# Shaping an antibody Fv against an FCP1 homology domain

An isoleucine, set between a lysine and a tyrosine on a short helix, lay at the centre of the site that this antibody Fv addressed on an FCP1 homology domain-containing protein. Further tyrosines and many charged side chains surrounded it.

Target sequence: MMLAISSLPHTWILDLDGTLVEHNGYKIYGKDRVLPGIKKFFEQIPSADYVLILTARKEQYKAETEMFLEENGLRFDKILYDMPVGERILINDRKPSGLEMGISINKTRDARCDLFINIEKNL

Starting Fv sequences: VH: EVQLVQSGAEVKKPGASVKVSCKASGYEDDDSIDHWVRQAPGQGLEWIGYIIEDDEDPTYRRKFQGRVTMTADTSTSTVYMELSSLRSEDTAVYYCARRELFTPGKQYWGQGTLVTVSS VL: DVQVTQSPSSLSASVGDRVTITCRSSQSILLSNGYKLLSWYLHKPGKAPQLLIYEVSKRESGVPDRFSGSGSGTDFTLTISSLQPEDFATYYCQQRDPLFFTFGQGTKVEIK

Co-folded model of the target and the binder:
């Protein structure tokens, strides 16, 4: 899947379990595992972009969670723990140019990540 | 130390249902995951499924899909496995088991519950 | 469903013998990212199963070093280097499949 986005700096809002790592692997198998294609997706994120992770994981699991992400090259600027388990609802304006500032992608749980980023100057 | 205590033995008729409980005591995490495993007489171990207590998101082995229901009561630290439409081949000792978080090897097991299905 | 077959189904051995049990899967369980999904359990009548080996070759805490696991792909082995009286039991391999976990049929180790 090709994701076309502007050349402006971006905020990436990412889920953790089932999206970046195997859903509840730390409970089921006693450790996390990075899902296929996630490392390649992270390599495409511009270094100036902000990476926010939202997780229902408890803050008491911070040390193990962040150590795993760092060991696997999954950079983040902030992780918010103890998030409610329900929907994550993004509301954003549209620029006068028509640029959609809110982008939502629903990835299948535990599936390979096939997202490819295309930076388009005309957006 | 976590201890898992299961409900007592059950005798059921074919076509009935059974509900086995597994109560955790000692130190415990609210994010626990509980597996269920059984052993019929003269047979090997058979995995049935698991439930994650916080979101009550059970996963069942395909063989049991439609006959098994796993639920949790976080207020009592108790997990339940209900098996319906019982047959004689469902006669077995049923175990609950729990894995310690972030620890691939550490497990706790219940003492087992004998379920006998007889005419 | 992934099928898991142990060999032998039973064996007789004496204290001090070296015992080898094999486990074969119908599908490779080593995923492309190298995750090892095979465990070995000991089970005695009237007791809960006991984890011996996880991730193919790692011993659980408190498990004696006479127990070792090895293998890759579809073929895995549990070895007991010098059988002790407490080791007479039924042994199971377990591996992840598309439905998460599958046990082998078991290998009963009996006193000769």
């Amino acid at each position: 899947m090709m994701l076309a986005i502007s050349s402006l700096p971006h905020t990436w809002i990412l889920d953790l379990d089932g999206t970046l790592v195997e859903h509840n692997g730390y409970k089921i198998y006693g450790k996390d595992r990075v899902l296929p294609g996630i490392k390649k997706f992270f390599e495409q994120i511009p270094s100036a972009d902000y990476v926010l992770i939202l997780t229902a994981r408890k803050e008491q699991y911070k040390a193990e969670t962040e150590m795993f992400l760092e060991e696997n090259g999954l950079r983040f600027d902030k992780i918010l723990y103890d998030m409610p388990v329900g929907e994550r609802i993004l509301i954003n304006d549209r620029k006068p140019s028509g640029l959609e500032m809110g982008i939502s992608i629903n990835k299948t749980r535990d599936a390979r990540c096939d997202l490819f980023i295309n930076i388009e100057k005309n957006l | 130390e976590v201890q898992l205590v299961q409900s007592g033995a059950e005798v059921k008729k074919p076509g009935a249902s059974v509900k086995v409980s597994c109560k955790a005591s000692g130190y415990e995490d609210d994010d626990s995951i509980d597996h269920w495993v059984r052993q019929a007489p003269g047979q090997g171990l058979e995995w049935i499924g698991y439930i994650i207590e916080d979101d009550e998101d059970p996963t069942y082995r395909r063989k049991f899909q439609g006959r098994v229901t796993m639920t949790a009561d976080t207020s009592t630290s108790t997990v339940y496995m209900e098996l319906s439409s019982l047959r004689s081949e469902d006669t077995a000792v049923y175990y609950c088991a729990r894995r310690e978080l972030f620890t691939p090897g550490k497990q706790y097991w219940g003492q087992g519950t004998l379920v006998t299905v007889s005419s | 469903d992934v099928q898991v077959t142990q060999s032998p189904s039973s064996l007789s051995a004496s204290v001090g013998d070296r015992v080898t049990i094999t486990c074969r899967s119908s599908q490779s369980i080593l995923l492309s990212n190298g995750y090892k999904l095979l465990s070995w359990y000991l089970h005695k009548p009237g007791k809960a199963p006991q984890l011996l080996i996880y991730e193919v070759s790692k011993r659980e805490s408190g498990v004696p070093d006479r127990f070792s696991g090895s293998g890759s792909g579809t073929d895995f082995t549990l070895t007991i280097s010098s059988l002790q009286p407490e080791d007479f039991a039924t042994y199971y391999c377990q591996q992840r499949d598309p439905l998460f976990f599958t046990f082998g049929q078991g290998t009963k180790v009996e006193i000769k």

All structures and binding outcomes here were predictions, unsupported by any measurement. Antibody residues carry the prefix HC (heavy chain) or LC (light chain), and residues without a prefix belong to the target. Numbering runs sequentially along each chain rather than following an antibody scheme. Each mutant was made from the running best, initially the starting Fv, and compared with it.

## 1. HC D31→M, HC F102→L and LC L31→Q

In CDR-H1, HC D31 lay against K27 and K58, forming a salt bridge with K27 and a hydrogen bond with Y61. In CDR-H3, HC F102 rested on Y26, Y61 and E64 and paired its backbone with that of Y26. LC L31, in CDR-L1, had no lasting contact. With methionine, leucine and glutamine in their respective places, the mutant was predicted to bind far worse and was discarded.

No reliable pose emerged. Removing both a complementary charge and an aromatic ring near Y61 plausibly undermined the interface, but no single mutation could be blamed.

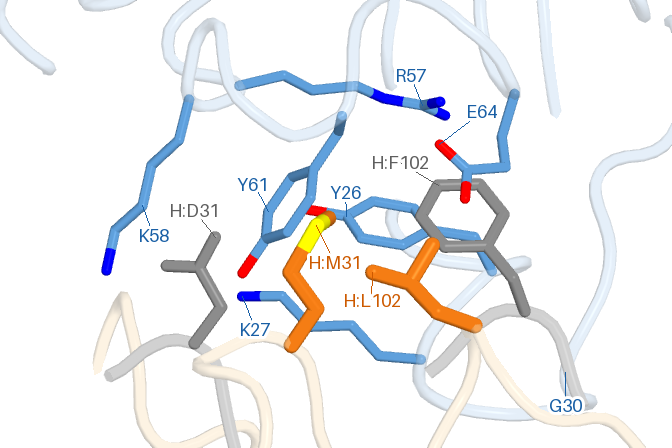
HC F102→L and HC D31→M are laid onto the earlier pose near Y26, K27, K58, Y61 and E64, with old side chains in gray, new ones in orange and target residues in blue. Throughout, dashed lines are the polar contacts of just the one model drawn; the text counts only contacts that most of the models share.

## 2. HC I33→S and LC L99→R

HC I33, in CDR-H1, pressed against K27 and I28, whereas LC L99, in CDR-L3, made no consistent contact. Serine at the first position and arginine at the second gave a mutant predicted to bind better, and it became the running best.

HC S33 hydrogen-bonded to the backbone of K27, while LC R99 found no stable partner. Elsewhere, HC D55 gained a salt bridge with K27 and HC F102 a backbone hydrogen bond with G30, although HC R99 lost its bond to the I28 backbone and LC Y35 left Y29. A small polar residue may have suited the target's main chain better than a branched hydrocarbon, but the mutations were not tested apart.

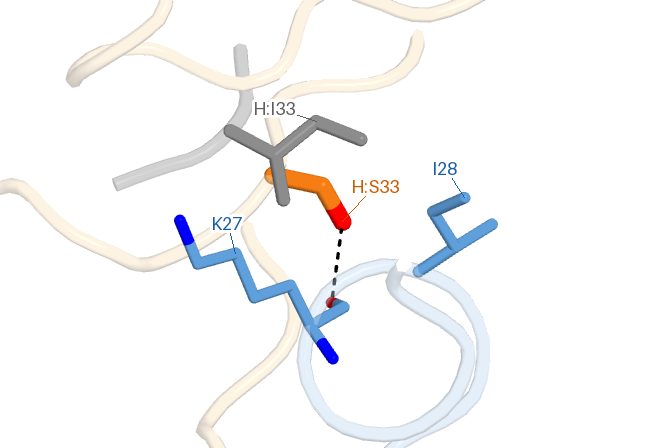
HC I33→S is shown beside K27 and I28.

## 3. HC P104→S and LC Y35→I

HC P104, in CDR-H3, sat against G30 and K31. LC Y35, in CDR-L1, leaned on R33 and hydrogen-bonded to the V34 backbone. Predicted binding was worse after their replacement by serine and isoleucine, and neither mutation was kept.

HC S104 only grazed Y29, G30 and K31, and LC I35 had no persistent contact. Losing proline's rigidity may have loosened CDR-H3, and losing tyrosine removed a polar contact; this mutant could not distinguish those costs.

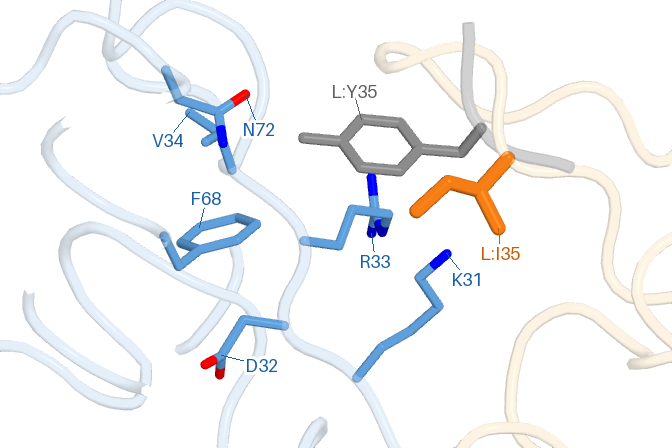
LC Y35→I is shown with K31, D32, R33 and V34.

## 4. LC L31→F

LC L31, still without a regular partner on the target, was enlarged to phenylalanine. The mutant was predicted to bind about as well as the running best, so leucine stayed.

The ring reached E22, R33 and P36. Covering more of this largely charged patch apparently offered little net benefit.

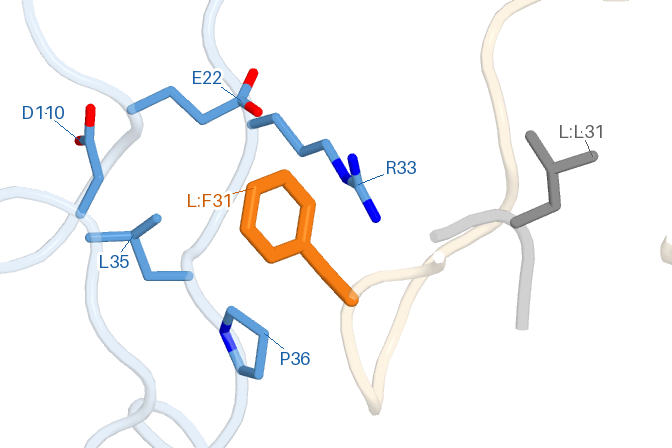
LC L31→F is shown near E22, R33 and P36, with the old binder laid onto the new pose.

## 5. HC D30→E

HC D30, in CDR-H1, formed a salt bridge with K58. Glutamate preserved the charge on a side chain one methylene longer. Predicted binding was essentially unchanged, and the mutation was not retained.

HC E30 no longer held the target, and the backbone bond between HC F102 and G30 also disappeared. This salt bridge therefore seemed dispensable, as ion pairs open to water often are.

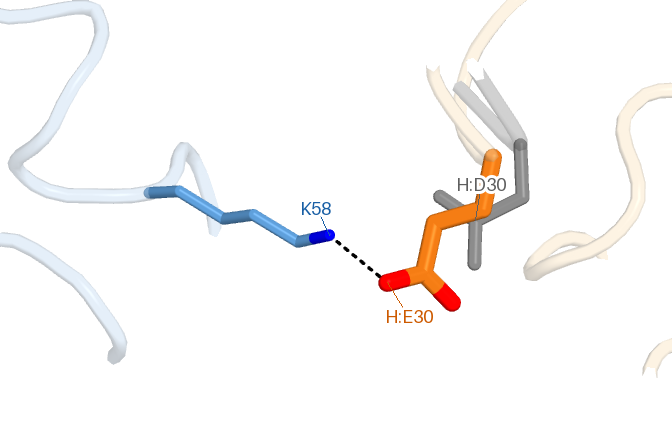
HC D30→E is shown with K58.

## 6. LC F101→W

LC F101, in CDR-L3, lay against I28 and Y29 on the central helix. With the larger tryptophan there, the Fv was predicted to bind much as before, and the running best stood.

LC W101 made no sustained contact. HC R99, however, gained hydrogen bonds to the backbones of I28 and Y29, and LC Y35 returned to Y29. LC R96 lost both its salt bridge with E22 and an unfavorable approach to R33, and HC F102 lost its bond to G30. These gains and losses may have roughly cancelled.

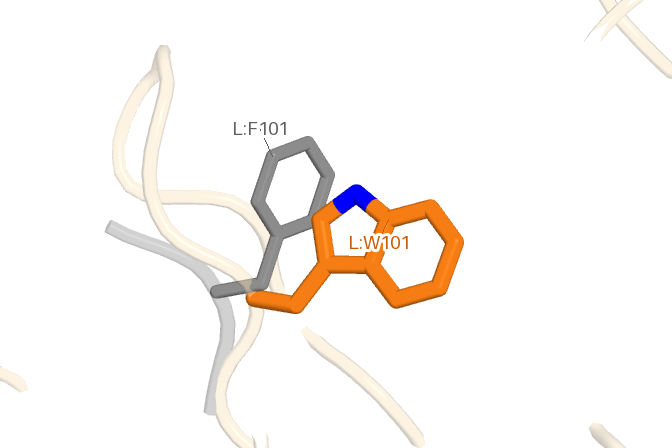
LC F101→W is shown with the old binder laid onto the new pose and no target residue near enough to draw.

## 7. LC Y35→I

Isoleucine was now introduced alone at LC Y35, which touched R33 and bonded to the V34 backbone. The prediction was for similar binding, and tyrosine was retained.

LC I35 kept contact with R33 without the hydrogen bond, suggesting that the bond mattered little. By inference, the decline in mutant 3 arose from HC P104→S or from the combination of mutations.

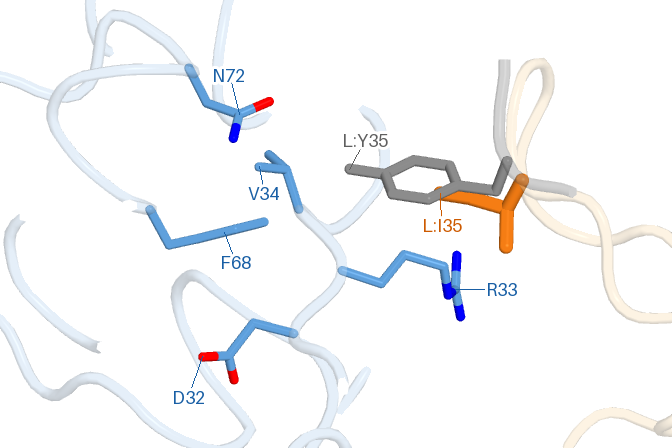
LC Y35→I is shown near D32, R33, V34, F68 and N72.

## 8. HC R99→T, LC Y35→V and LC F101→V

HC R99, in CDR-H3, only brushed K27 and I28 at this stage. LC Y35 engaged R33 and V34, and LC F101 covered I28 and Y29. Exchanging all three for short, β-branched residues made predicted binding far worse, and the mutant was dropped.

The complex could not be modelled with confidence. Shrinking several large side chains together may have removed support around the helix or altered the antibody loops, but their individual contributions were unresolved.

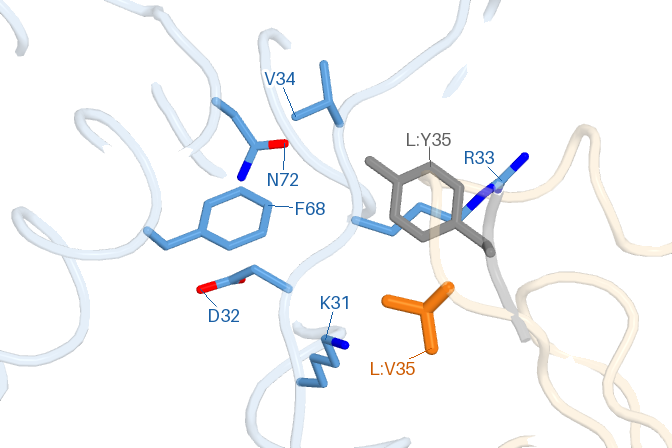
LC Y35→V is laid onto the earlier pose beside K31, D32, R33 and V34.

## 9. HC L101→A

HC L101, in CDR-H3, contacted Y26, K27 and Y61. Trimming it to alanine produced a mutant predicted to bind better, which became the running best.

HC A101 still touched Y26 and Y61 but no longer K27. HC D55 exchanged its K27 salt bridge for a hydrogen bond to N24, HC R99 regained the I28 backbone, and LC E55 settled against K31. The backbone bonds from HC F102 and HC T103 to G30 were lost. A methyl group may have fitted against the tyrosines with less crowding, allowing neighbouring loops to adjust.

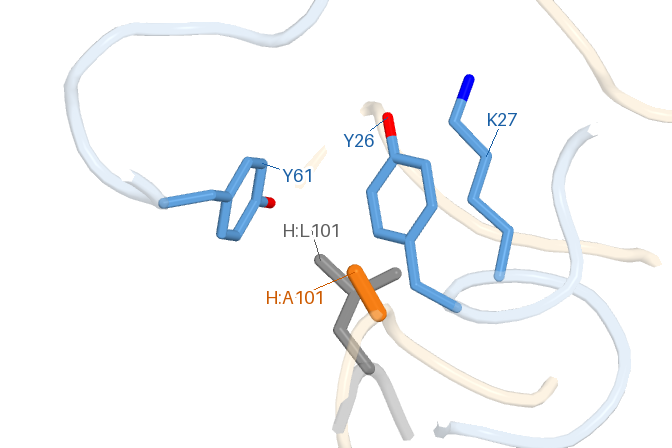
HC L101→A is shown with Y26, K27 and Y61.

## 10. HC D31→E

HC D31 now lay against K27, K58 and Y61, with salt bridges to the lysines and a hydrogen bond to the tyrosine. Lengthening it to glutamate left predicted binding about the same, and aspartate stayed.

HC E31 preserved the packing and salt bridges, while its hydrogen bond went to Y26. Either acid appeared able to complement these lysines.

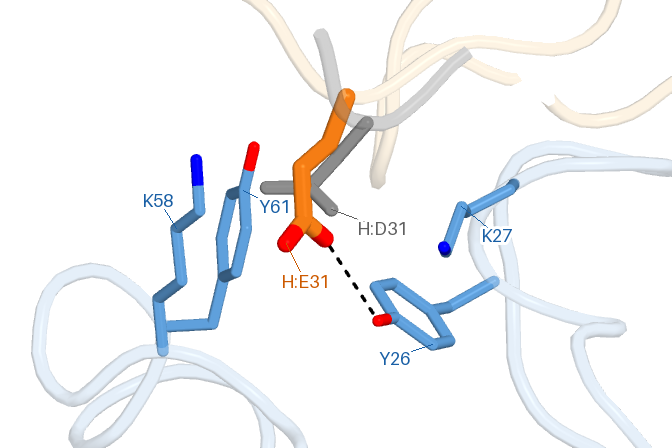
HC D31→E is shown among Y26, K27, K58 and Y61.

## 11. HC S33→E, HC Y50→W and HC R99→I

All three positions faced the central helix. HC S33 bonded to the K27 backbone, HC Y50 in CDR-H2 rested on I28, and HC R99 bonded to the I28 backbone while touching Y29. The mutant carrying glutamate, tryptophan and isoleucine was predicted to bind far worse and was set aside.

Its placement was too uncertain to assign contacts. Added bulk, a carboxylate near backbone carbonyls and the loss of arginine's hydrogen-bond donors were all possible causes.

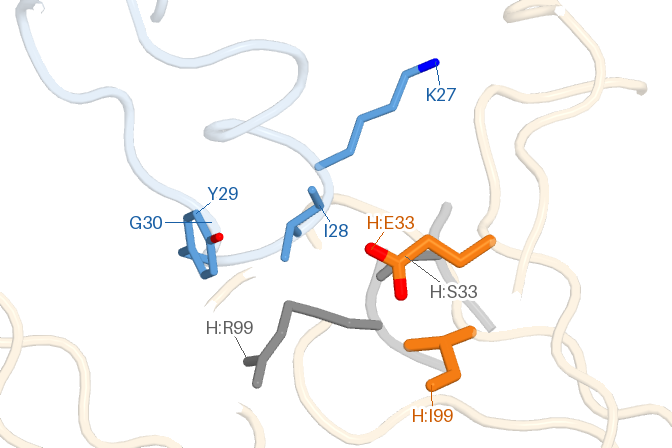
HC R99→I and HC S33→E are shown with K27, I28, Y29 and G30.

## 12. HC Y50→R and HC F102→Y

Arginine replaced HC Y50, which touched I28, and a hydroxyl was added to HC F102, which touched Y26, Y61 and E64. No appreciable change in binding was predicted, and the pair was not carried forward.

HC R50 maintained contact with I28. HC Y102 kept the earlier interactions, reached K31 and D32, and hydrogen-bonded to D32, R57 and T65, while LC L37 met Y29. The new bonds may only have repaid the cost of removing water from polar groups, or one mutation may have offset the other.

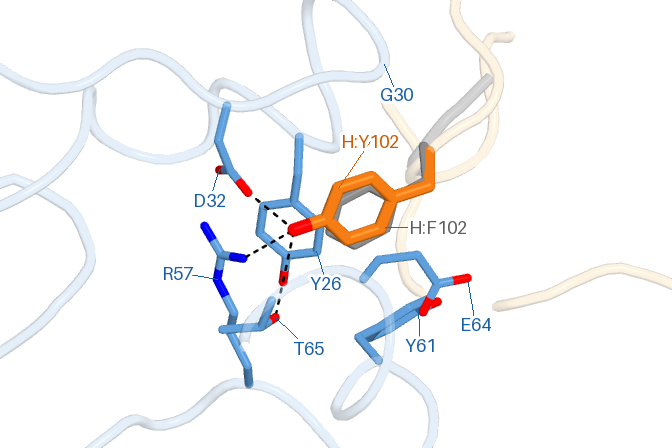
HC F102→Y is shown with Y26, D32, R57, Y61, E64 and T65.

## 13. HC I52→V

HC I52, in CDR-H2, lay against N24, K27 and I28. With valine, which is one carbon smaller, the Fv was predicted to bind better and took over as the running best.

HC V52 touched the same residues, so the contacts did not explain the gain. An easier steric fit was one possibility.

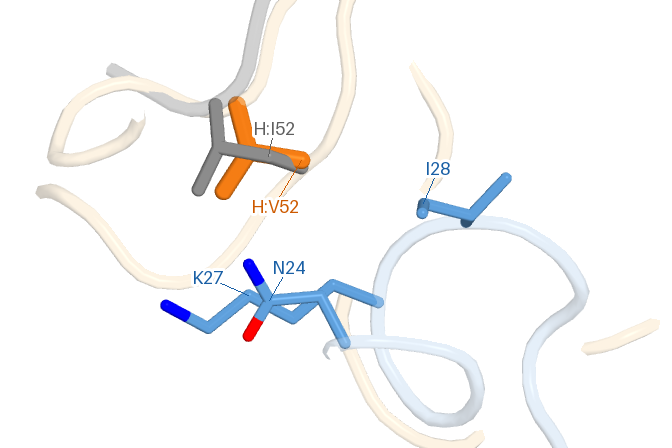
HC I52→V is shown beside N24, K27 and I28.

## 14. HC S32→G, HC D57→E and LC P98→D

HC S32, in CDR-H1, skimmed K27, and LC P98, in CDR-L3, skimmed E22. HC D57, in CDR-H2, had paired with R109 in the starting Fv but now lacked a stable partner. Together, glycine, glutamate and aspartate at the three mutated sites gave better predicted binding, and all were adopted.

HC G32 and LC D98 remained marginal contacts, and HC E57 stayed unengaged. The K27 salt bridge passed from HC D31 to HC D54, and HC V52 withdrew from K27 and I28. An indirect effect on loop shape or overall charge seemed likely, though none of the mutations could be credited alone.

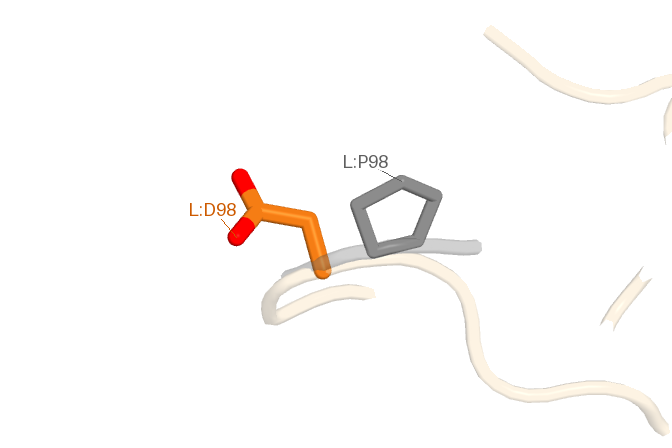
LC P98→D is shown with no target residue close enough to draw.

## 15. LC F101→V

LC F101, by now resting on I28 alone, was reduced to valine. This mutant was predicted to bind worse, and phenylalanine was kept.

LC V101 had no dependable contact. HC P104 lost K31 and LC R96 lost its E22 salt bridge, although HC V52 regained I28 and HC R99 engaged the I28 backbone and Y29. Because tryptophan had also lost direct contact without penalty, aromatic bulk may have mattered chiefly for supporting the surrounding loops.

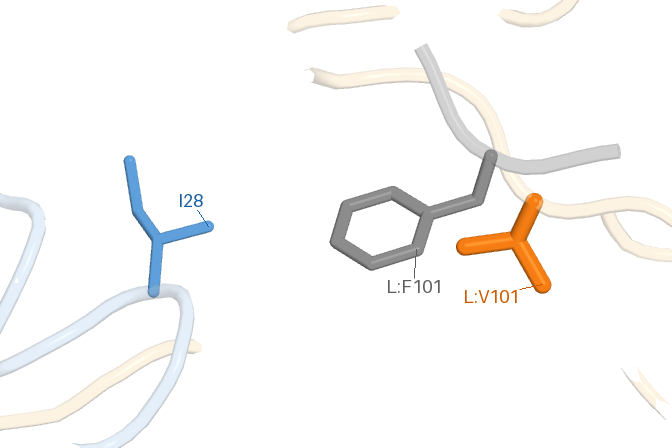
LC F101→V is shown with I28.

## The resulting design and the target's preferences

Mutant 14 was the best design overall. It was predicted to bind far better than the starting Fv, with a confidently modelled interface. It carried HC S32→G, HC I33→S, HC I52→V, HC D57→E, HC L101→A, LC P98→D and LC L99→R.

Final Fv sequences: VH: EVQLVQSGAEVKKPGASVKVSCKASGYEDDDGSDHWVRQAPGQGLEWIGYIVEDDEEPTYRRKFQGRVTMTADTSTSTVYMELSSLRSEDTAVYYCARREAFTPGKQYWGQGTLVTVSS VL: DVQVTQSPSSLSASVGDRVTITCRSSQSILLSNGYKLLSWYLHKPGKAPQLLIYEVSKRESGVPDRFSGSGSGTDFTLTISSLQPEDFATYYCQQRDDRFFTFGQGTKVEIK

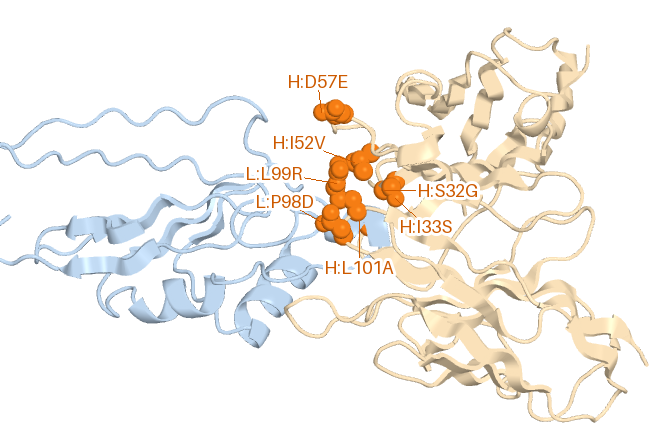
The whole final complex is shown with the target in pale blue, the binder in pale orange and side chains that differ from the start as orange spheres.

The predictions favored compact side chains close to the Y26–Y29 helix: alanine at HC 101, valine at HC 52 and, with less direct evidence, serine at HC 33 to bond with the K27 backbone. Aromatic residues supplied the surrounding packing, with HC F102 against Y26 and Y61, and HC Y50 and LC F101 against I28. HC P104 covered G30 and K31. Complementary charges completed the interface, with an acid at HC 31 near K58, HC D54 at K27, LC E55 at K31 and LC R96 at E22.

The predictions disfavored valine at LC 101, as well as combinations that removed the HC 31 acid with the HC 102 ring, replaced HC P104 alongside LC Y35, or replaced HC R99 while remodelling other helix-facing positions. Larger rings and extra hydrogen bonds did not reliably help. Modelled binding benefited more from modest trimming and loop adjustments that left the aromatic and charged anchors in place.